User: How can an antibody grip a surface that mixes hydrophobic side chains, polar groups and exposed backbone across helices and loops? The target is a HigA-family addiction module antidote protein from Burkholderiales.

Target sequence: MITMHPGEYLQVSYMEPHGLTQKDLAASLGVSTAAVSRLLAGKSDLSPEMAVRLQLVFGRSAESWMSMQTSHSLALAKAALDPASVRPIFLGEKDAA

Starting antibody Fv: VH: DVQLQESGPGLVKPSQSLSLTCSVTGYSITSEGFWNWIRQFPGNKLEWMGYIQFKGIILYNPSLKNRVSITRDTSKNQFFLKLNSVTAEDTARYYCTRVYDFDEYWGQGTLVTVSA VL: DIVMTQSQKFMSTSVGDRVSITCKASQNIYSLLAWYQQKPGQSPKLLIYSASKRNTGVPDRFTGSGSGTDFTLTINNMKSEDLADYFCQQSLKGVLTFGAGTKLELK

Co-folded model of the target and the binder:
């Protein structure tokens, strides 16, 4: 499964169409250019605080930003987990064999 | 409840400009949302033309960038489409919309015919 | 620009049928795809967003699937009120693009 980090979405959906630089974005968000660089490169998760900042700058809801991050993070976790490494807990009555 | 209504001339001559108004009730155009123009051609093909965002930030479809302008009058709660140098290929039903996340409101659309 | 292709312009169907409408993106759009329904004389309405999530009020007989470049809208137990045009739309790029639409018709 191919998933999109919110930083890539921010780049292609907002920065590129509007001709924004990382410096412009950092200034608008009130954060460092390093924080912007890590987010755009997919090297940091999008935090709830950043989601609120993005809502205030671009108008897309913080909940939408967090949903995208959650979907991305879950897809990576599911791909990385060996299902055989975990066992369900049996909590019910079991028929005798 | 949010309502959008398109208005303007239904017939425009080639080489002239098409001008439309979207009148919005039930919600302020300066509150959250992206206020779009979308047109639908006689073959049902849909084309997004651009938006003006609630803070006034504008984005145009690059295929129309030299012909289209979108403006607003916040005191009248209206936003506008102007399309310059029209041809018969611009004949379409023009819609205005509001989008905020997955909440979408569409006007009824207004037919504009470009004909000599 | 991202080109959205709906190869089926018309599809004949009957009430009660299972109908699948396809949409292909010219590049990976992940799951950033919406489906719209447009009935005669009406404006388009959002049915499915994020490829598979039903909008409020949309019956569960409508399901969306797919990711990447290939997407499907499925209508189970088709009803007469489902006769409409259906459009896919990519939401990855800020410049939105639509498929040309698929019209469902009675046999």
């Amino acid at each position: 499964m191919i998933t999109m980090h919110p930083g890539e979405y921010l780049q292609v959906s907002y920065m590129e169409p509007h001709g924004l630089t990382q410096k412009d974005l950092a200034a608008s968000l009130g954060v460092s250019t390093a924080a912007v660089s890590r987010l755009l490169a997919g090297k940091s998760d999008l935090s709830p605080e950043m989601a609120v900042r993005l809502q205030l700058v671009f108008g897309r809801s913080a909940e939408s930003w967090m949903s995208m991050q959650t979907s991305h993070s879950l897809a990576l976790a599911k791909a990385a987990l060996d299902p055989a490494s975990v066992r369900p807990i049996f909590l019910g009555e079991k028929d005798a064999a | 409840d949010v309502q959008l209504q398109e208005s303007g001339p239904g017939l425009v001559k080639p080489s002239q400009s098409l001008s439309l108004t979207c009148s919005v009730t039930g919600y302020s155009i300066t509150s959250e949302g992206f206020w779009n123009w979308i047109r639908q051609f006689p073959g049902n093909k849909l084309e997004w033309m651009g938006y003006i965002q609630f803070k006034g930030i504008i984005l145009y479809n690059p295929s129309l960038k030299n012909r289209v302008s979108i403006t607003r009058d916040t005191s009248k709660n209206q936003f506008f489409l102007k399309l310059n140098s029209v041809t018969a290929e611009d004949t379409a039903r023009y819609y205005c919309t509001r989008v905020y996340d997955f909440d979408e409101y569409w006007g009824q659309g207004t037919l504009v015919t470009v004909s000599a | 620009d991202i080109v959205m292709t709906q190869s089926q312009k018309f599809m004949s169907t009957s009430v009660g049928d299972r109908v699948s409408i396809t949409c292909k993106a010219s590049q990976n759009i992940y799951s950033l795809l919406a489906w719209y329904q447009q009935k005669p004389g009406q404006s388009p309405k959002l049915l499915i967003y994020s490829a598979s999530k039903r909008n409020t009020g949309v019956p569960d007989r409508f399901t969306g699937s797919g990711s990447g470049t290939d997407f499907t809208l499925t209508i189970n137990n088709m009803k007469s009120e489902d006769l409409a045009d259906y459009f896919c739309q990519q939401s990855l790029k800020g410049v939105l693009t639509f498929g040309a639409g698929t019209k469902l018709e009675l046999k």

Reply: It has to cover the greasy patches while offering hydrogen bonds to polar groups that lose their water. All structures and binding outcomes here come from computation, not measurement. HC and LC mark the antibody's heavy and light chains, and numbering is sequential along each chain.

User: HC Tyr51 contacts and hydrogen-bonds to target His18. LC Tyr30 lies against target Thr3, Met4 and Glu8, hydrogen-bonding to Glu8. What happens with phenylalanine in place of HC Tyr51 and serine in place of LC Tyr30?

Reply: Predicted affinity falls sharply from the starting design, which remains the running best. No reliable binding pose emerges. Losing the HC hydroxyl, the LC ring or both could be responsible.

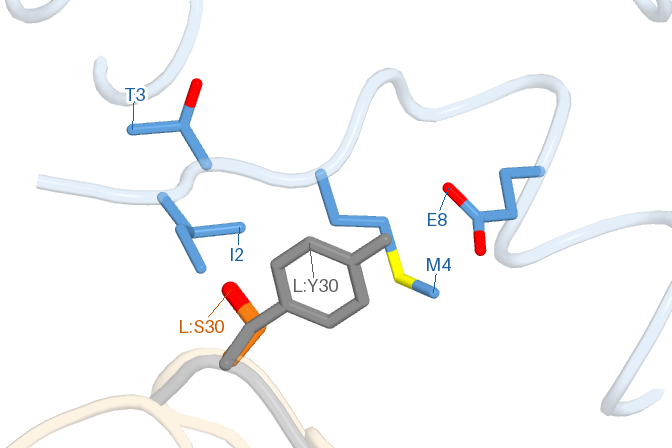
Serine in place of LC Tyr30, overlaid on the earlier pose, with the old side chain gray, the new orange, and target Ile2, Thr3, Met4 and Glu8 blue. Here and below, any dashes link polar atoms that lie close in one sampled model; the description keeps to bonds found in a majority of the models.

User: LC Lys93 only grazes target Val12 and Ser13. What about tyrosine in its place?

Reply: The mutation is predicted to be neutral and is not kept. The ring rests on target Val12, while LC Tyr30 loses its packing against target Glu8, so gain and loss may cancel.

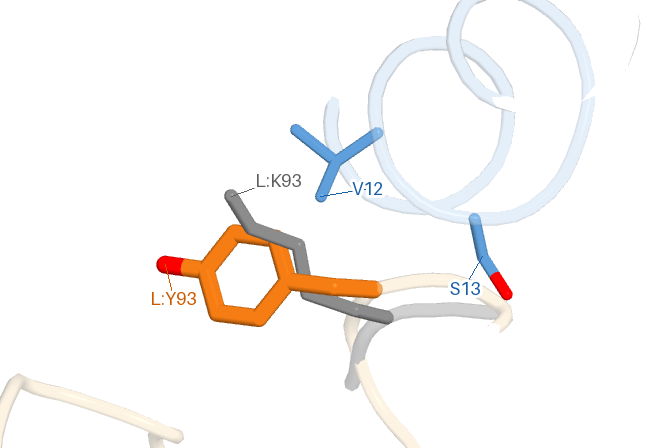
Tyrosine in place of LC Lys93, beside target Val12 and Ser13.

User: Suppose we put asparagine in place of HC Tyr51, the partner of target His18, and isoleucine in place of LC Leu32, which touches target Tyr9?

Reply: Predicted affinity is about unchanged, and neither is retained. Isoleucine still meets Tyr9, but asparagine finds no lasting partner. HC Gln53 now hydrogen-bonds to His18, and LC Ser31 to the backbone of target Ile2, which may compensate.

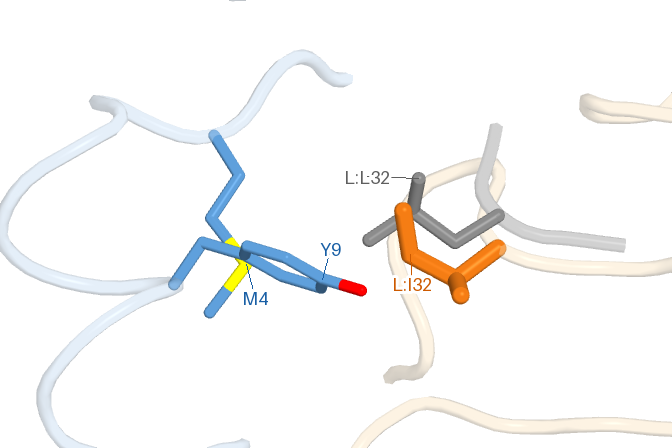
Isoleucine in place of LC Leu32, beside target Met4 and Tyr9.

User: HC Phe34 lightly brushes target Tyr14, Phe58, Gly59 and Arg60. How does histidine fare in its place?

Reply: This mutant is a better predicted binder and becomes the running best. Histidine settles against target Tyr14, HC Glu32 packs against target Gln55 and Gly59, and HC Gln53 bonds to the backbone of target Val57. Despite hydrogen bonds lost elsewhere, a smaller, polar ring seems to seat this region better.

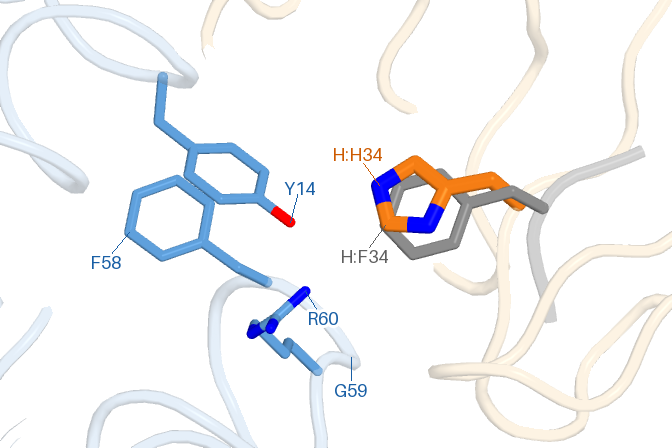
Histidine in place of HC Phe34, among target Tyr14, Phe58, Gly59 and Arg60.

User: And tyrosine in place of HC Phe54, which now covers target Val57, Phe58 and Gly59?

Reply: That is predicted to be deleterious, so phenylalanine stays. Tyrosine keeps only Gly59, and HC Glu32 and His34 lose their new packing. Accommodating the hydroxyl probably shifts the ring and its neighbours.

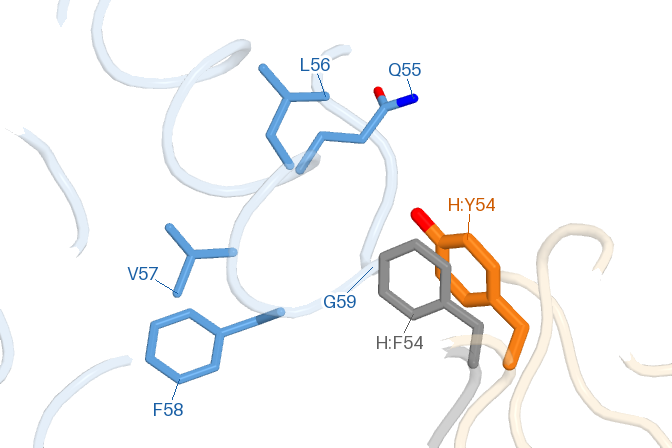
Tyrosine in place of HC Phe54, along target Gln55 through Gly59.

User: HC Glu32 also hydrogen-bonds to target Gln55, and LC Tyr30 still holds target Thr3, Met4 and Glu8. What of methionine in place of HC Glu32 with arginine in place of LC Tyr30?

Reply: Predicted affinity falls, and both are dropped. Methionine touches target Gln55, Leu56 and Gly59 but lacks the hydrogen bond. Arginine keeps Met4 and forms a salt bridge with Glu8, but leaves Thr3. The new contacts apparently do not repay the losses, though neither mutation can be singled out.

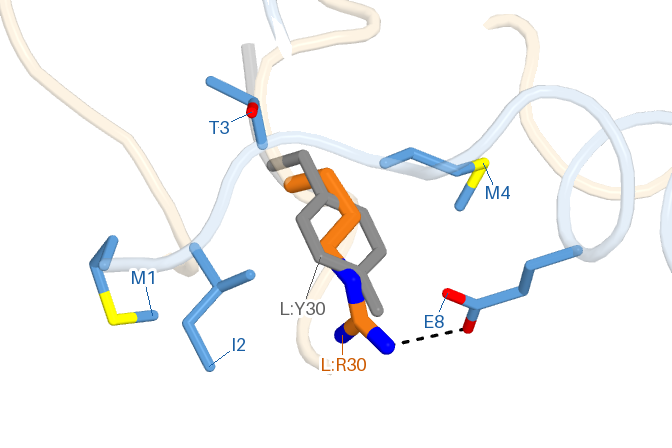
Arginine in place of LC Tyr30, near target Met1 through Met4 and Glu8.

User: LC Leu92 sits against target Met4 and Val12. What does methionine do in its place?

Reply: Predicted affinity rises, and methionine joins the running best. It touches Met4 but not Val12, and LC Leu32 loses contact with Met4, so the contacts do not explain the gain. A flexible, unbranched chain may simply fit more comfortably.

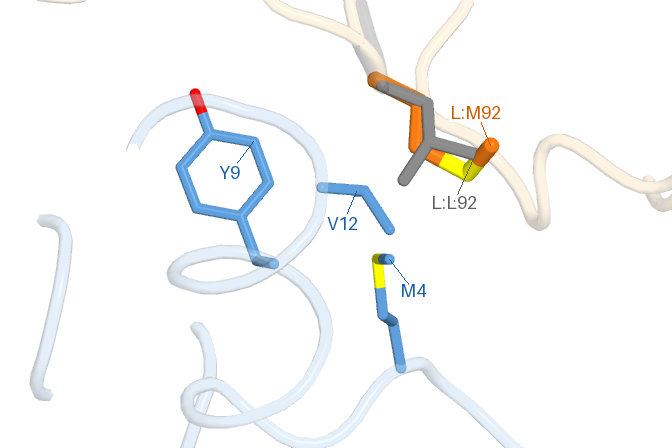
Methionine in place of LC Leu92, beside target Met4, Tyr9 and Val12.

User: How about serine in place of HC Gly33, which scarcely reaches target Gly59?

Reply: The mutant is a far poorer predicted binder and is set aside. Serine makes no stable contact, and LC Lys93 loses target Val12. A change in loop shape is possible, but these contacts leave so large a drop unexplained.

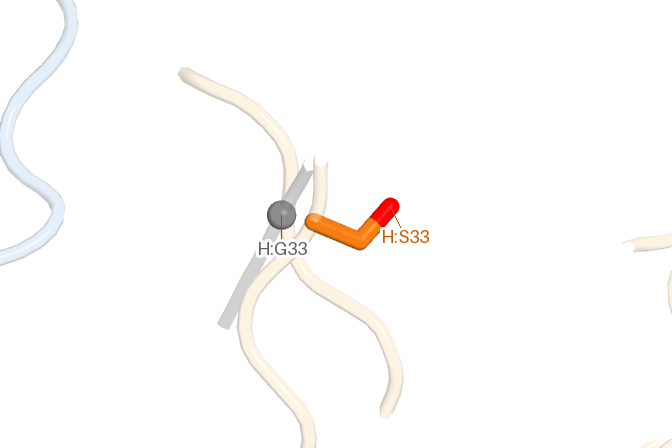
Serine in place of HC Gly33, with the earlier binder overlaid on the new pose.

User: LC Tyr30 now spans target Ile2, Thr3, Met4 and Glu8. What follows from glutamate in its place?

Reply: It is predicted to be strongly deleterious, so tyrosine remains. The complex cannot be modelled with confidence. Glutamate removes the aromatic surface and would put a negative charge near Glu8, probably adding repulsion to lost packing.

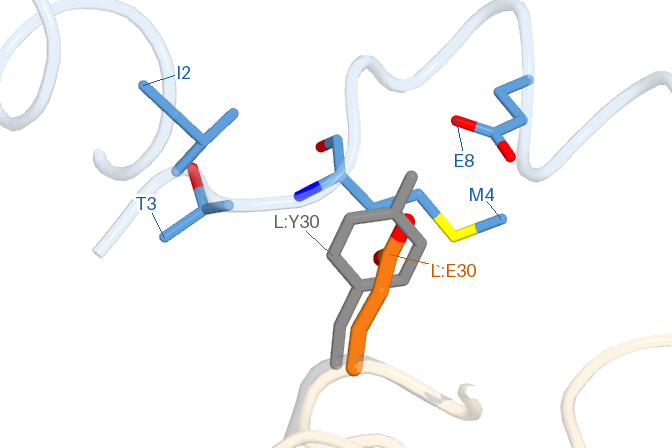
Glutamate in place of LC Tyr30, overlaid on the earlier pose near target Ile2, Thr3, Met4 and Glu8.

User: Consider tryptophan in place of LC Tyr30 on that same patch, with leucine in place of LC Met92, which touches target Met4.

Reply: The pair gives a poorer predicted binder and is not kept. Tryptophan covers target Thr3 and Met4 but loses Ile2 and the Glu8 hydrogen bond, while leucine regains target Val12. Leucine is already the less favored residue there, so tryptophan's own effect is uncertain.

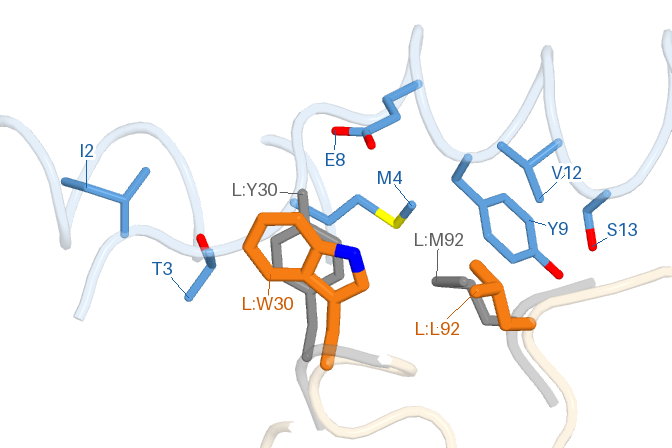
Tryptophan in place of LC Tyr30 and leucine in place of LC Met92, with target residues including Thr3, Met4, Glu8 and Val12.

User: HC Leu59 rests on target Pro17 and His18. What happens with phenylalanine in its place?

Reply: Predicted affinity falls steeply, and leucine stays. The ring reaches the same residues, but HC His34 parts from target Tyr14. The added bulk may disturb the neighbouring fit.

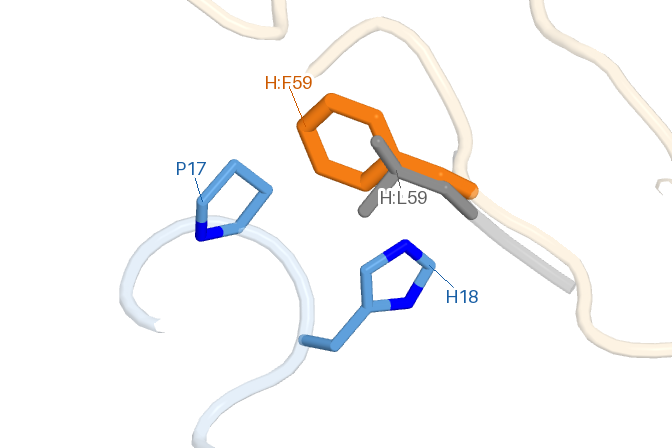
Phenylalanine in place of HC Leu59, beside target Pro17 and His18.

User: What about asparagine in place of HC Tyr100, which lies across target Gly59 and Ser61?

Reply: This mutation is predicted to be highly deleterious and is discarded. Asparagine has no persistent contact, and packing is lost between HC His34 and target Tyr14 and between HC Tyr51 and target His18. HC Asp101 gains a salt bridge to target Arg60, apparently too little to replace tyrosine's hold on that loop.

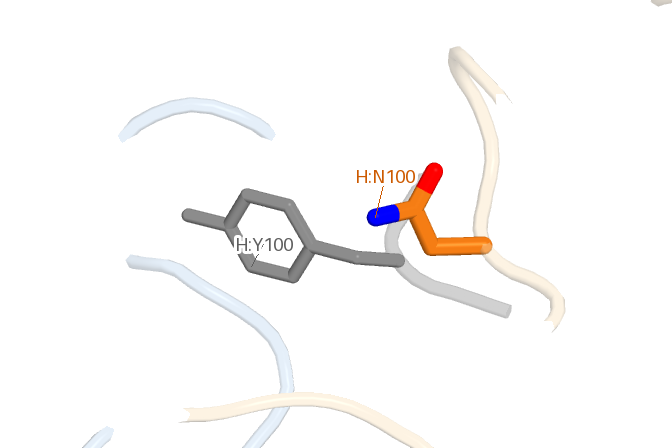
Asparagine in place of HC Tyr100, with the earlier binder overlaid on the new pose.

User: HC Ile57 skims target His18 and Val57, and LC Ser91 skims target Tyr9. How does leucine in place of HC Ile57 fare with glutamate in place of LC Ser91?

Reply: Together they are predicted to be beneficial, and both enter the running best. Leucine packs against His18, while glutamate hardly meets Tyr9 and LC Leu32 loses its contact there. Leucine's different branching is a plausible cause, but neither mutation is tested alone.

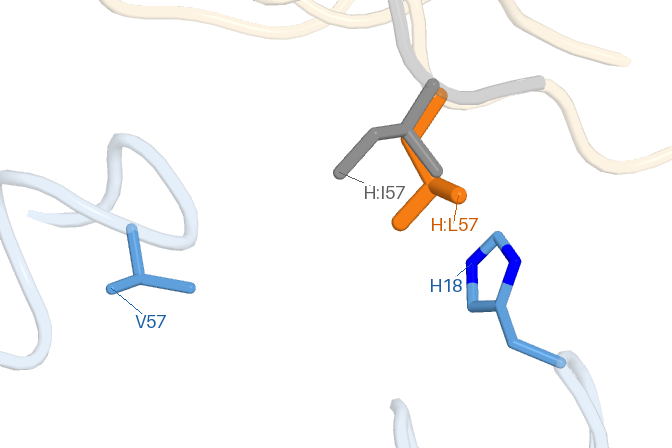
Leucine in place of HC Ile57, beside target His18 and Val57.

User: HC Tyr100 now covers target Gly59, Arg60 and Ser61. What does glycine do in its place?

Reply: It makes a much poorer predicted binder, so tyrosine is retained. Glycine has no steady partner, and HC Glu32 lets go of target Gln55 and Gly59. Hydrogen bonds gained elsewhere seem unable to offset leaving the loop uncovered.

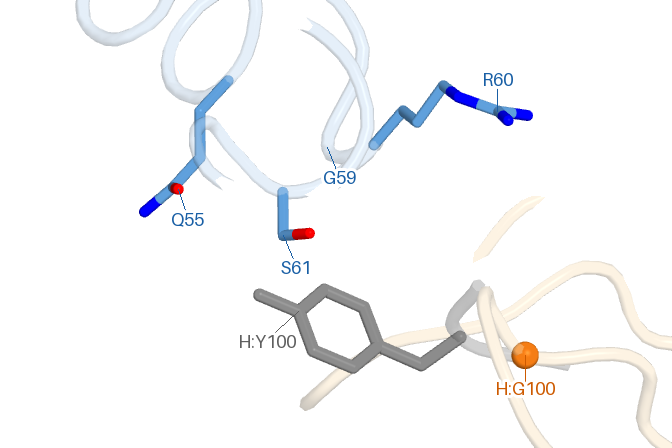
Glycine in place of HC Tyr100, with target Gln55, Gly59, Arg60 and Ser61.

User: And glutamine in place of HC Tyr100 on that loop, together with asparagine in place of HC Gly33, which just brushes target Gly59?

Reply: The combination is predicted to be neutral and is not adopted. HC Asn33 forms a backbone-to-backbone hydrogen bond with target Gly59, the backbone of HC Gln100 bonds to target Arg60, and HC Phe102 reaches target Glu63 and Ser64. This alternative grip may balance the missing ring and some lost LC packing.

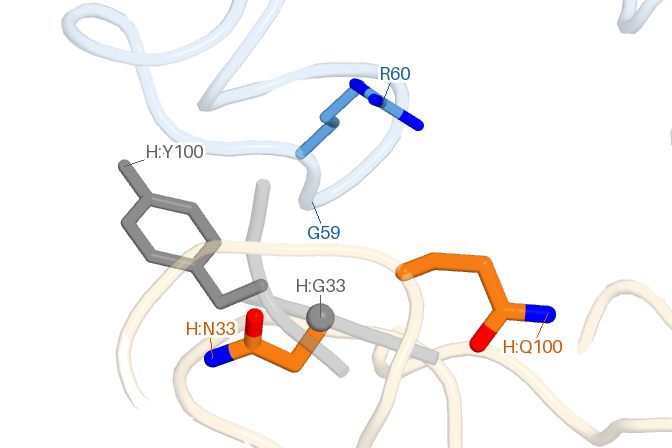
Glutamine in place of HC Tyr100 and asparagine in place of HC Gly33, near target Gly59 and Arg60, with the earlier binder overlaid on the new pose.

User: Which design is best overall?

Reply: The best has histidine in place of HC Phe34, leucine in place of HC Ile57, glutamate in place of LC Ser91 and methionine in place of LC Leu92. It is a far better predicted binder than the start, with a confidently modelled interface.

Its sequence: VH: DVQLQESGPGLVKPSQSLSLTCSVTGYSITSEGHWNWIRQFPGNKLEWMGYIQFKGLILYNPSLKNRVSITRDTSKNQFFLKLNSVTAEDTARYYCTRVYDFDEYWGQGTLVTVSA VL: DIVMTQSQKFMSTSVGDRVSITCKASQNIYSLLAWYQQKPGQSPKLLIYSASKRNTGVPDRFTGSGSGTDFTLTINNMKSEDLADYFCQQEMKGVLTFGAGTKLELK

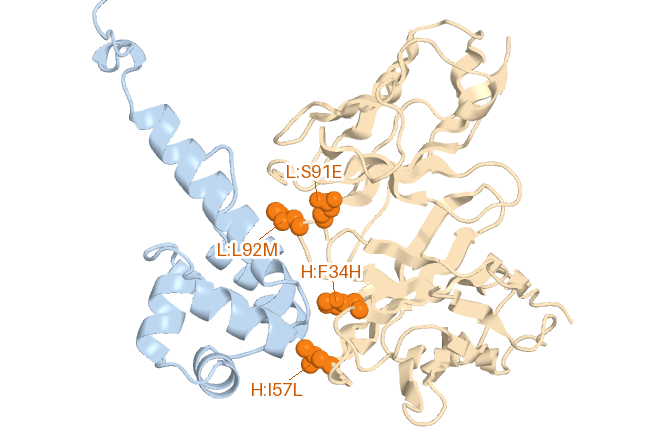
The final complex, with the target pale blue, the binder pale orange and side chains that differ from the start as orange spheres.

User: What does this target want from a binder?

Reply: The predictions favor tyrosine at LC 30, covering target Thr3 and Met4 while hydrogen-bonding to Glu8, and flexible methionine at LC 92 beside Met4. They favor histidine's compact polar ring at HC 34 against target Tyr14. Around target Pro17 and His18, the preferred design uses HC Tyr51 and leucines at HC 57 and 59, although that tyrosine is replaceable in one pairing.

Along target Gln55 through Ser61, the predictions favor aromatic cover from HC Phe54 and Tyr100, with hydrogen bonds from HC Glu32, Gln53 and Asp101. They disfavor glutamate at LC 30, an added hydroxyl at HC 54, a bulky ring at HC 59, serine at HC 33, and shrinking HC 100 without another way to hold the target's loop.